Side-chain replacements in a minibinder against a Myrnavirus Holliday junction resolvase

The starting design is a 63-residue, three-helix minibinder. Its target is a Holliday junction resolvase from Myrnavirus, or possibly one domain of that protein. All structures and binding changes described here are predicted by computation, and none is measured.

Target sequence: MANPNGRKGSSFERLEADYFKENWPDAAAEFIDRQVKVGSRDVGDLANVRLGKHKIAVELKNVRGMNLAGWVKEAQEEAQNLDAIAGIVVHKRVKHGKPGEQYLTMTVDDLINIIHAARSTQ

Starting binder sequence: MSFEEKLKLALSLTADNPELLELVKQFFAVAKDMEENGASKETQKEMHDLIVQIFAILKELAQ

Computed backbone of the complex, before any changes:
């Protein structure tokens, strides 16, 4: 059971999920939604982000302080839990409310894995 | 693998697409700068812009 006072996601998470659903470059993008928390294992904040059969873990950060190294570490752990090829951080920017204006961060390992996956699906 | 070995691998995977290859070079340079000097507002934007451009090319190539 999730937090007793909890509502699934925040307004930021809902806006970002809808933006990914409309814009993510994959045939299954329409199935992207906020992640439903099940059990104790963190797999990211968005469900069904994919490149073909390959999963991508997405961590959404809506906090004021910068801790990029820590957020990247969280996204990498979530990717492992999800059996994903990459873990991406989407960081909410101060005074930028549009989901498409938020910044993405990933590692060089994520990039290599994504390129491999994109080439192998052809 | 070392950072340099990973770069060589990424370049070999993109050698047939000059535009993608150049973006990958820039991504590795920004990632190295962030590792050595910490993330600035400028490097955060640069990485974001590179990711978006790389995904756009990968989408076109998948068609």
């Amino acid at each position: 059971m999730a937090n007793p006072n909890g509502r699934k996601g925040s307004s930021f998470e809902r806006l970002e999920a809808d933006y990914f659903k409309e814009n993510w470059p994959d045939a299954a993008a329409e199935f992207i939604d906020r992640q439903v928390k099940v059990g104790s294992r963190d797999v990211g904040d968005l469900a069904n982000v994919r490149l073909g059969k390959h999963k991508i873990a997405v961590e959404l950060k809506n906090v004021r302080g910068m801790n990029l190294a820590g957020w990247v570490k969280e996204a990498q752990e979530e990717a492992q839990n999800l059996d994903a090829i990459a873990g991406i951080v989407v960081h909410k920017r101060v005074k930028h409310g549009k989901p498409g204006e938020q910044y993405l961060t990933m590692t060089v390992d994520d990039l290599i894995n994504i390129i491999h996956a994109a080439r192998s699906t052809q | 693998m070392s950072f340099e070995e990973k770069l060589k691998l990424a370049l070999s995977l993109t050698a047939d697409n000059p535009e993608l290859l150049e973006l990958v070079k820039q991504f590795f340079a920004v990632a190295k700068d962030m590792e050595e000097n910490g993330a600035s507002k400028e490097t955060q934007k640069e990485m974001h812009d590179l990711i978006v451009q790389i995904f756009a090319i990968l989408k076109e190539l998948a068609q």

The binder's first two helices lie against the target helix that runs from Val108 to Arg119. Binder Phe27 and Phe28 cover nonpolar side chains there, while binder Lys6 and Asp16 form salt bridges with target Asp109 and Arg119. The third helix stretches from the target strand around Tyr103, past Trp24, to the target's C-terminus. Each trial alters the binder and is judged against the incumbent, the best design so far.

Trial 1. Val52Lys seems to diminish predicted affinity sharply. Binder Val52, in the third helix, has no lasting contact with the target, and the lysine variant cannot be placed reliably. No lost contact explains this, and the starting design remains the incumbent.

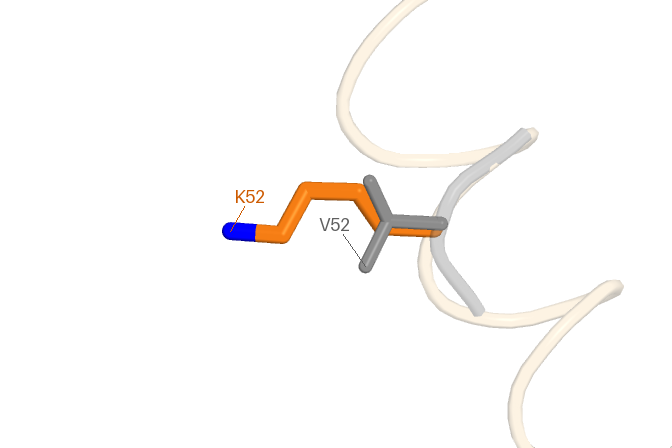
Val52Lys, with the old side chain in gray and the new in orange; target residues, blue in the close-ups, are too distant to appear here. Here and below, any dashes link polar atoms that lie close in one sampled model; the text follows the consensus of the predictions, so the two can differ.

Trial 2. For Phe27Tyr, the computed call on binding is strongly unfavorable. Binder Phe27, in the second helix, rests against target Met106, Thr107, Val108 and Leu111, whereas the variant has no dependable binding mode. This largely nonpolar patch may have neither room nor a partner for the added hydroxyl.

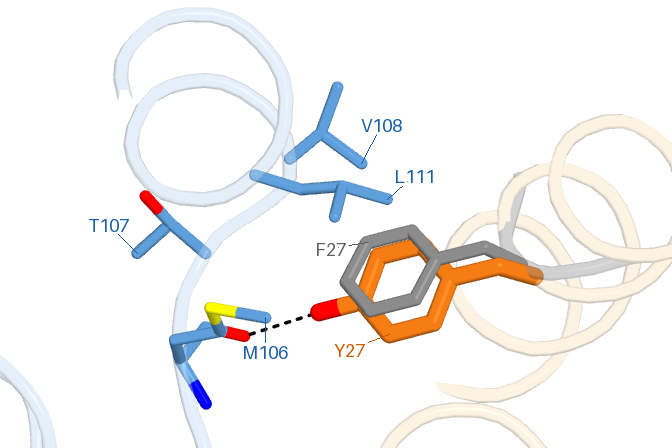
Phe27Tyr beside target Met106, Thr107, Val108 and Leu111.

Trial 3. The Gln44Ile variant is expected to gain affinity for the target. Isoleucine keeps the glutamine's contacts from the third helix to target Met66 and Tyr103, and adds His91. A nonpolar side chain plausibly suits these neighbors better than an amide does. Elsewhere, binder Ala39 reaches target Leu68, binder Phe55 trades target Ile88 for Met106, and binder Val24 leaves target Leu111. This variant becomes the incumbent.

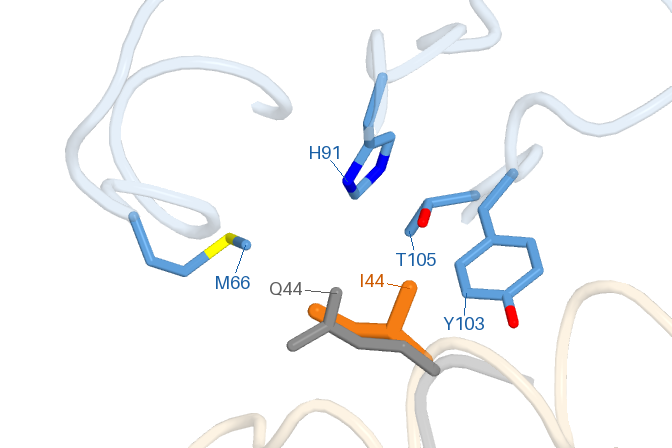
Gln44Ile among target Met66, His91, Tyr103 and Thr105.

Trial 4. Relative to the incumbent, Lys45Glu seems to strongly disfavor complex formation in the model. Binder Lys45 lies against target Tyr103, and glutamate keeps that contact while adding a hydrogen bond. Farther away, binder Leu13 loses target His116. These changes hardly account for so large a drop, and the replacement is set aside.

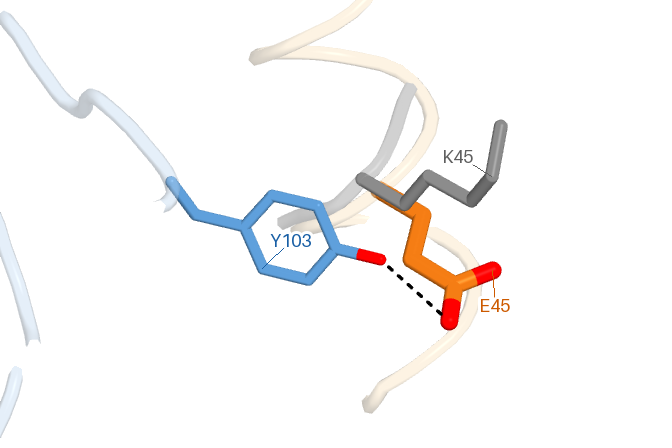
Lys45Glu next to target Tyr103.

Trial 5. Together, Lys6Val and Asp16Gly seem to weaken predicted affinity greatly. The variant has no trustworthy placement. Valine in the first helix cannot form the salt bridge to target Asp109, nor can glycine in the following loop form the one to target Arg119. Either loss could matter, and the trial does not separate them.

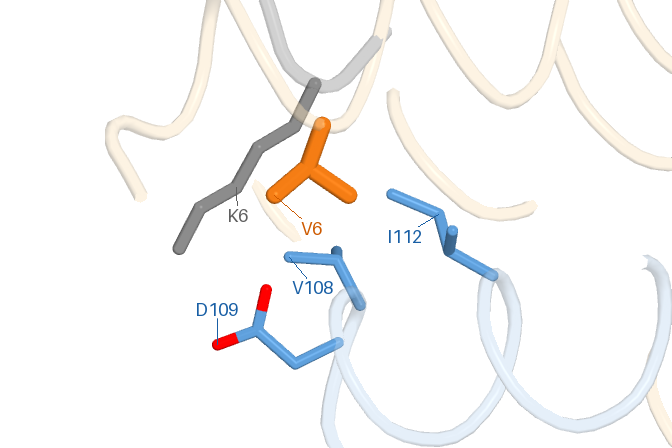
Lys6Val, laid onto the earlier design's pose, with target Val108, Asp109 and Ile112.

Trial 6. Ile51His with Ile54Phe receives a strongly unfavorable binding prediction. In the incumbent's third helix, Ile51 covers target Leu104, Thr105 and Met106, and Ile54 meets target Leu111. The variant sits differently: histidine hydrogen-bonds to target Glu16, and phenylalanine spreads across target residues including Trp24, Met106 and Ile114. Binder Phe27 meanwhile loses target Thr107 and Val108. The new contacts apparently fail to repay the shift, though neither replacement can be blamed alone.

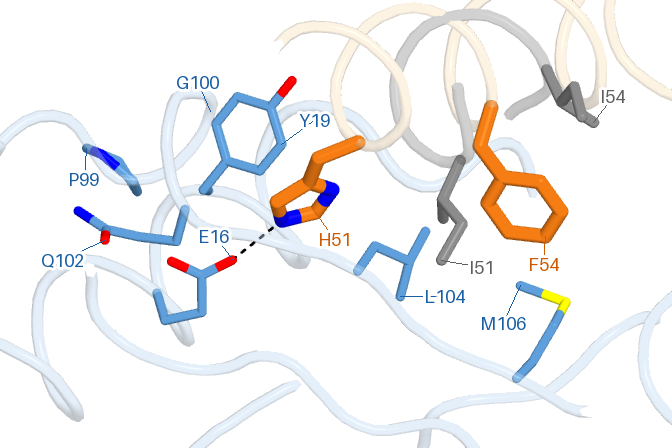
Ile51His and Ile54Phe, with the old binder laid onto the new pose, near target Glu16, Tyr19, Leu104 and Met106.

Trial 7. The Phe55Ile variant is expected to lose much of its affinity. Binder Phe55 spans target Trp24, Met106 and Ile114, and with isoleucine the binder's position becomes uncertain. The smaller, branched side chain probably cannot fill the space as the ring does.

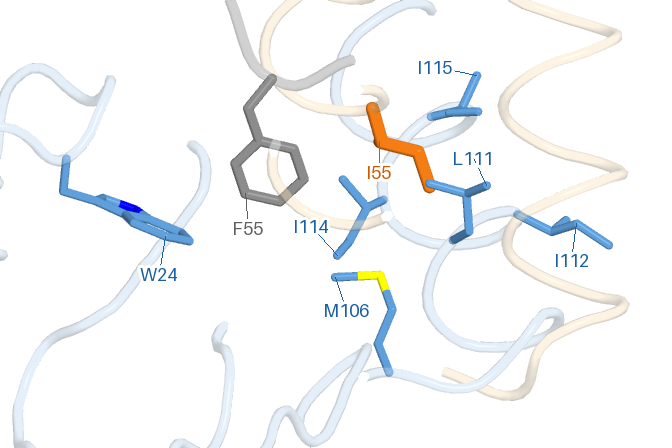
Phe55Ile, laid onto the earlier design's pose, near target Trp24, Met106 and Ile114.

Trial 8. Compared with the incumbent, Leu58Ile seems to leave modelled complex formation about the same. Late in the third helix, leucine touches target Ile115 and Ala118, while isoleucine keeps only Ala118. Binder Val24 and Phe28 pick up target Leu111, which may compensate. With no clear gain, the incumbent keeps its leucine.

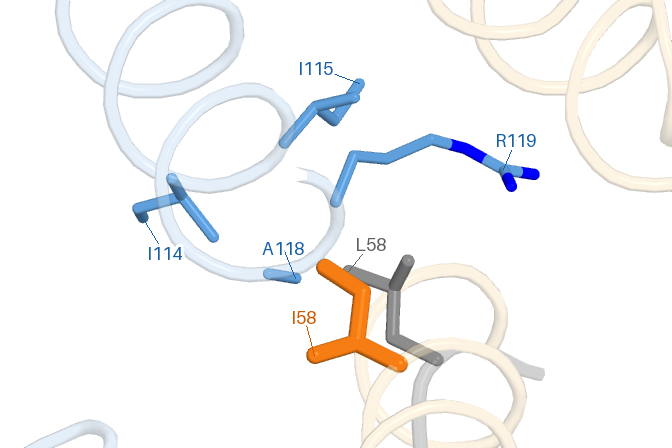
Leu58Ile beside target Ile114, Ile115, Ala118 and Arg119.

Trial 9. Ile44Pro with Leu58Phe seems to reduce predicted affinity steeply. Proline retains target Met66, His91 and Tyr103, and phenylalanine adds target Ile114 to the leucine's contacts, although binder Leu9 loses target Ile112. Proline may strain the third helix, or the ring may crowd its site. The contacts do not settle which.

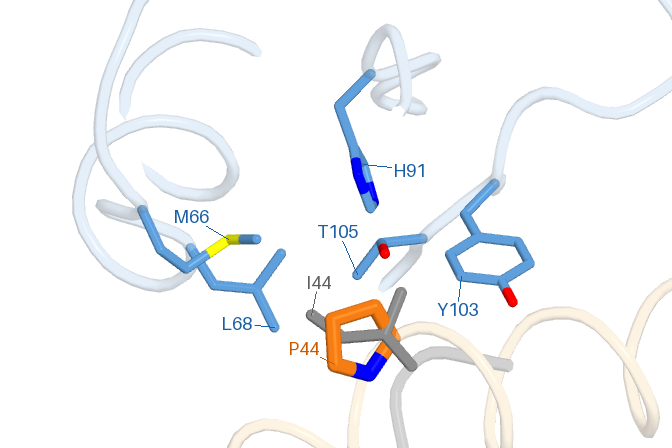
Ile44Pro among target Met66, Leu68, His91 and Tyr103.

Trial 10. For Leu58Trp, the computed verdict is strongly unfavorable. The leucine's fit against target Ile115 and Ala118 gives way to a complex that cannot be modelled with confidence. Since isoleucine is tolerated and both aromatic variants fare badly, space here is probably limited.

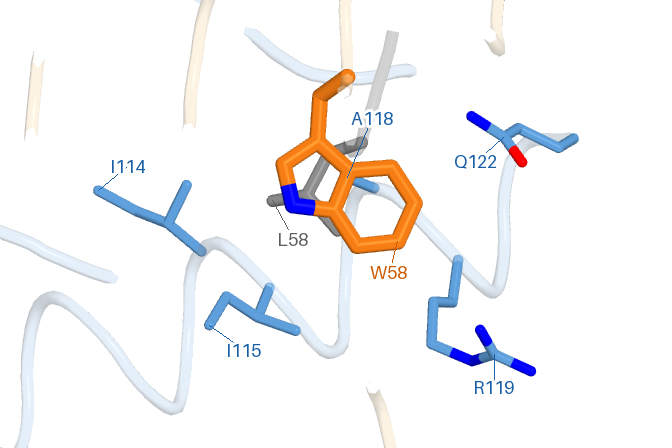
Leu58Trp near target Ile114, Ile115, Ala118 and Gln122.

Trial 11. The variant carrying Lys6Glu and Lys41Arg is predicted to lose a great deal of affinity. Binder Glu6 still touches target Ile112, but it puts a negative charge beside target Asp109, where lysine makes a salt bridge. Binder position 41, early in the third helix, has no persistent contact as lysine or arginine. Repulsion is the likelier cause, although it is not tested alone.

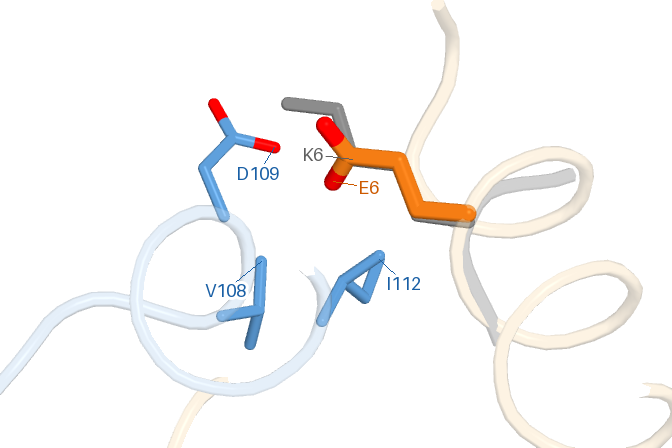
Lys6Glu with target Val108, Asp109 and Ile112.

Trial 12. Against the incumbent, Met34Phe with Ala39Leu seems to disfavor the predicted complex heavily. Binder Met34, in the second helix, only grazes target Leu68, and phenylalanine holds no contact. In the next loop, leucine meets target Leu68 as alanine does. Binder Leu13 loses its backbone hydrogen bond to target Arg119, so the added bulk may unsettle the binder's fit, but the cause is unclear.

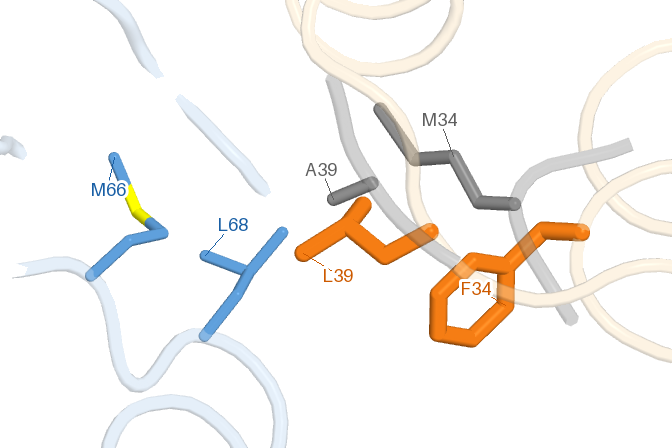
Ala39Leu and Met34Phe near target Met66 and Leu68.

Trial 13. Thr14Ile seems to cut modelled affinity severely. Binder Thr14, at the end of the first helix, leans on target Ile115, and the variant finds no reliable orientation. Isoleucine looks like a natural match for that neighbor, so the contact alone does not explain the result. Threonine's smaller size or its hydroxyl may matter.

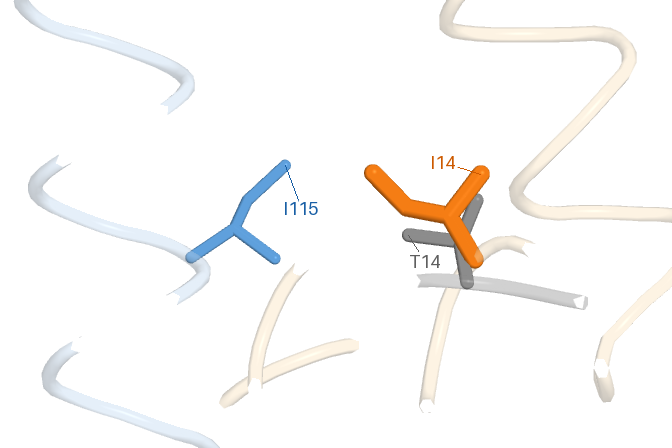
Thr14Ile, laid onto the earlier design's pose, beside target Ile115.

Trial 14. Phe27Leu draws a strongly unfavorable prediction for binding. Leucine preserves nonpolar character, yet the variant cannot be seated with confidence. Taken with the tyrosine result, this suggests that the patch from target Met106 to Leu111 fits phenylalanine closely in both shape and polarity.

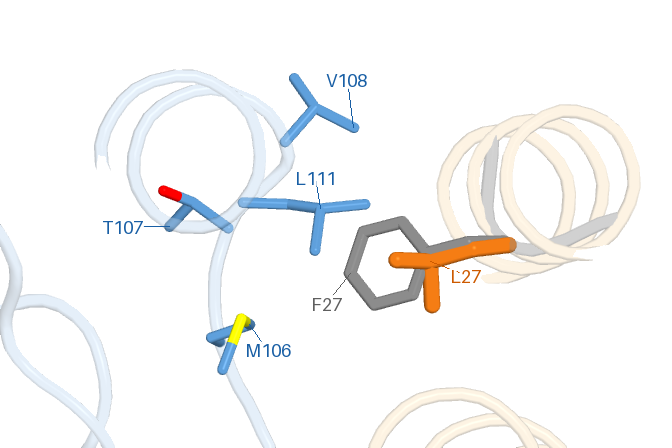
Phe27Leu, laid onto the earlier design's pose, with target Met106, Thr107, Val108 and Leu111.

Trial 15. The Phe3Trp variant is expected to keep roughly the incumbent's affinity. Near the binder's N-terminus, phenylalanine just brushes target Val108, and tryptophan makes fuller contact. This peripheral site seems to accept bulk without rewarding it, and the replacement is not carried forward.

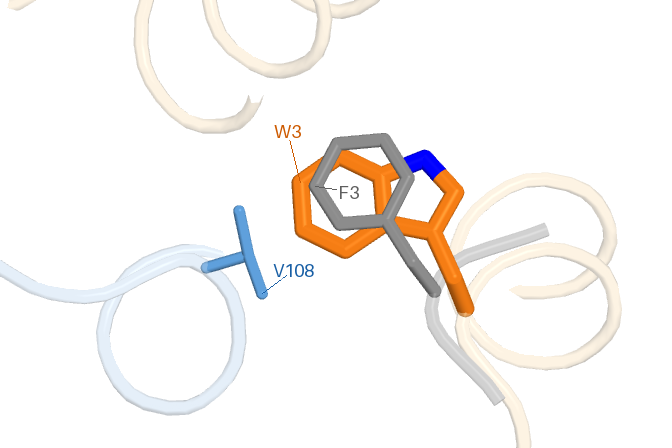
Phe3Trp against target Val108.

Trial 16. Relative to the incumbent, Lys45Tyr with Met47Leu seems to make the modelled complex far less favorable. Binder Lys45 and Met47 lie along the target strand at Tyr103 and Thr105, respectively, and the variant has no convincing placement. The strand may prefer flexible side chains to a ring or a branched one, but the two effects cannot be separated.

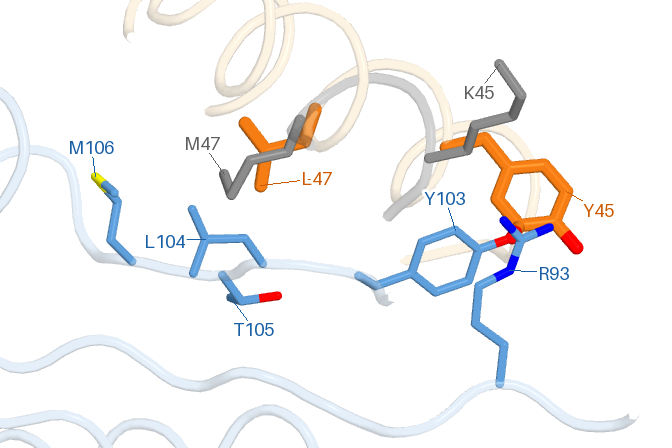
Lys45Tyr and Met47Leu along target Tyr103, Leu104 and Thr105, with Arg93 and Met106.

Trial 17. Ala62Arg seems to enhance predicted affinity. In the incumbent, Ala62 at the end of the third helix makes no sustained contact. Arginine forms a salt bridge with target Asp26 and hydrogen-bonds to target Thr121 and the backbones of Pro25 and Ala118. Its length and positive charge appear to engage polar groups beyond alanine's reach. This variant becomes the incumbent.

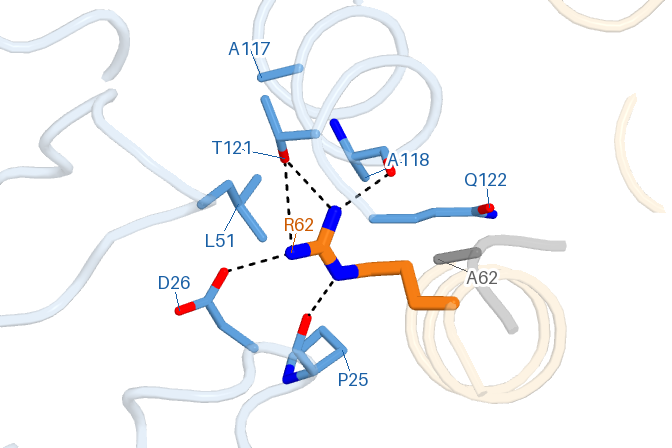
Ala62Arg among target Pro25, Asp26, Ala118, Thr121 and Gln122.

Trial 18. For Lys41Glu with Lys45Glu, the computed call is favorable. Binder Glu41 touches and hydrogen-bonds to target Tyr103, which Lys41 does not engage, and binder Glu45 stays against the same ring. A few nonpolar contacts lapse elsewhere, including binder Leu58 with target Ile115. The new hydrogen bond may help, but Lys41Glu is never tried alone, and Lys45Glu by itself fares badly in an earlier background. The gain therefore belongs to the pair, and both join the incumbent.

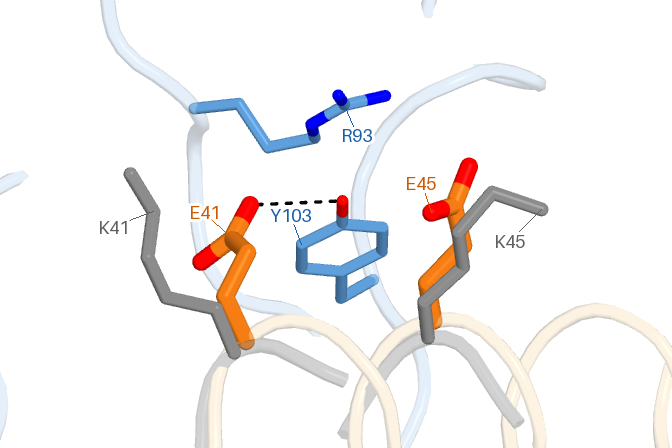
Lys41Glu and Lys45Glu near target Arg93 and Tyr103.

Trial 19. The His48Leu variant is predicted to suffer a large loss of affinity. Binder His48 lies against target Tyr103 and hydrogen-bonds to the backbones of target Gln102 and Leu104. Leucine's side chain cannot make those bonds, which probably explains why the variant has no well-defined binding mode. The histidine stays.

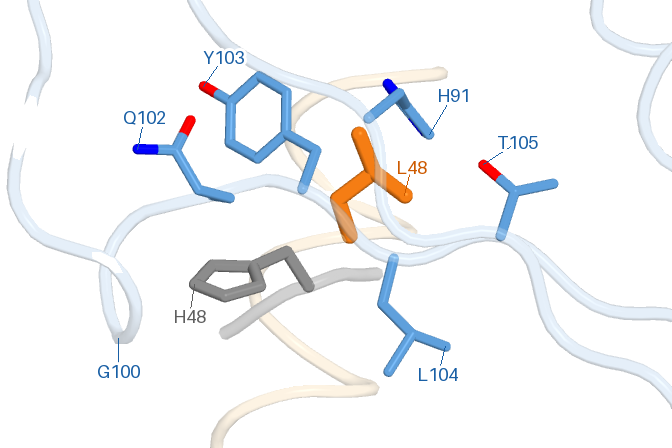
His48Leu beside target Gln102, Tyr103 and Leu104.

The best design overall is the one from trial 18, carrying Lys41Glu, Gln44Ile, Lys45Glu and Ala62Arg. Its interface is modelled with confidence, and it is predicted to bind far better than the starting design.

Final binder sequence: MSFEEKLKLALSLTADNPELLELVKQFFAVAKDMEENGASEETIEEMHDLIVQIFAILKELRQ

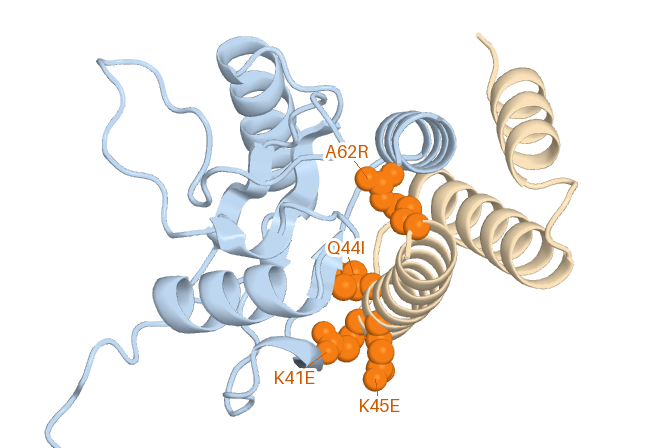
The final complex, with the target in pale blue, the binder in pale orange and the side chains that differ from the start as orange spheres.

For this target, the predictions favor a closely fitted nonpolar center. That means phenylalanine at binder positions 27 and 55, over target Met106 and its neighbors, and leucine or isoleucine at binder position 58, by target Ala118. Binder Ile51, Ile54 and Thr14 are best retained. Along the target strand, the predictions favor isoleucine at binder position 44, histidine at 48 to bond with the backbone, and glutamates at 41 and 45 together around target Tyr103. At the edges they favor complementary charge: binder Arg62 for target Asp26 and, on evidence from combined replacements, binder Lys6 for target Asp109 and binder Asp16 for target Arg119.

The predictions argue against resizing the central phenylalanines, putting a large ring at binder position 58 or lysine at 52, placing an acid beside target Asp109, and giving up the hydrogen bonds of binder His48. Extra bulk is not reliably rewarded, even when it adds contact.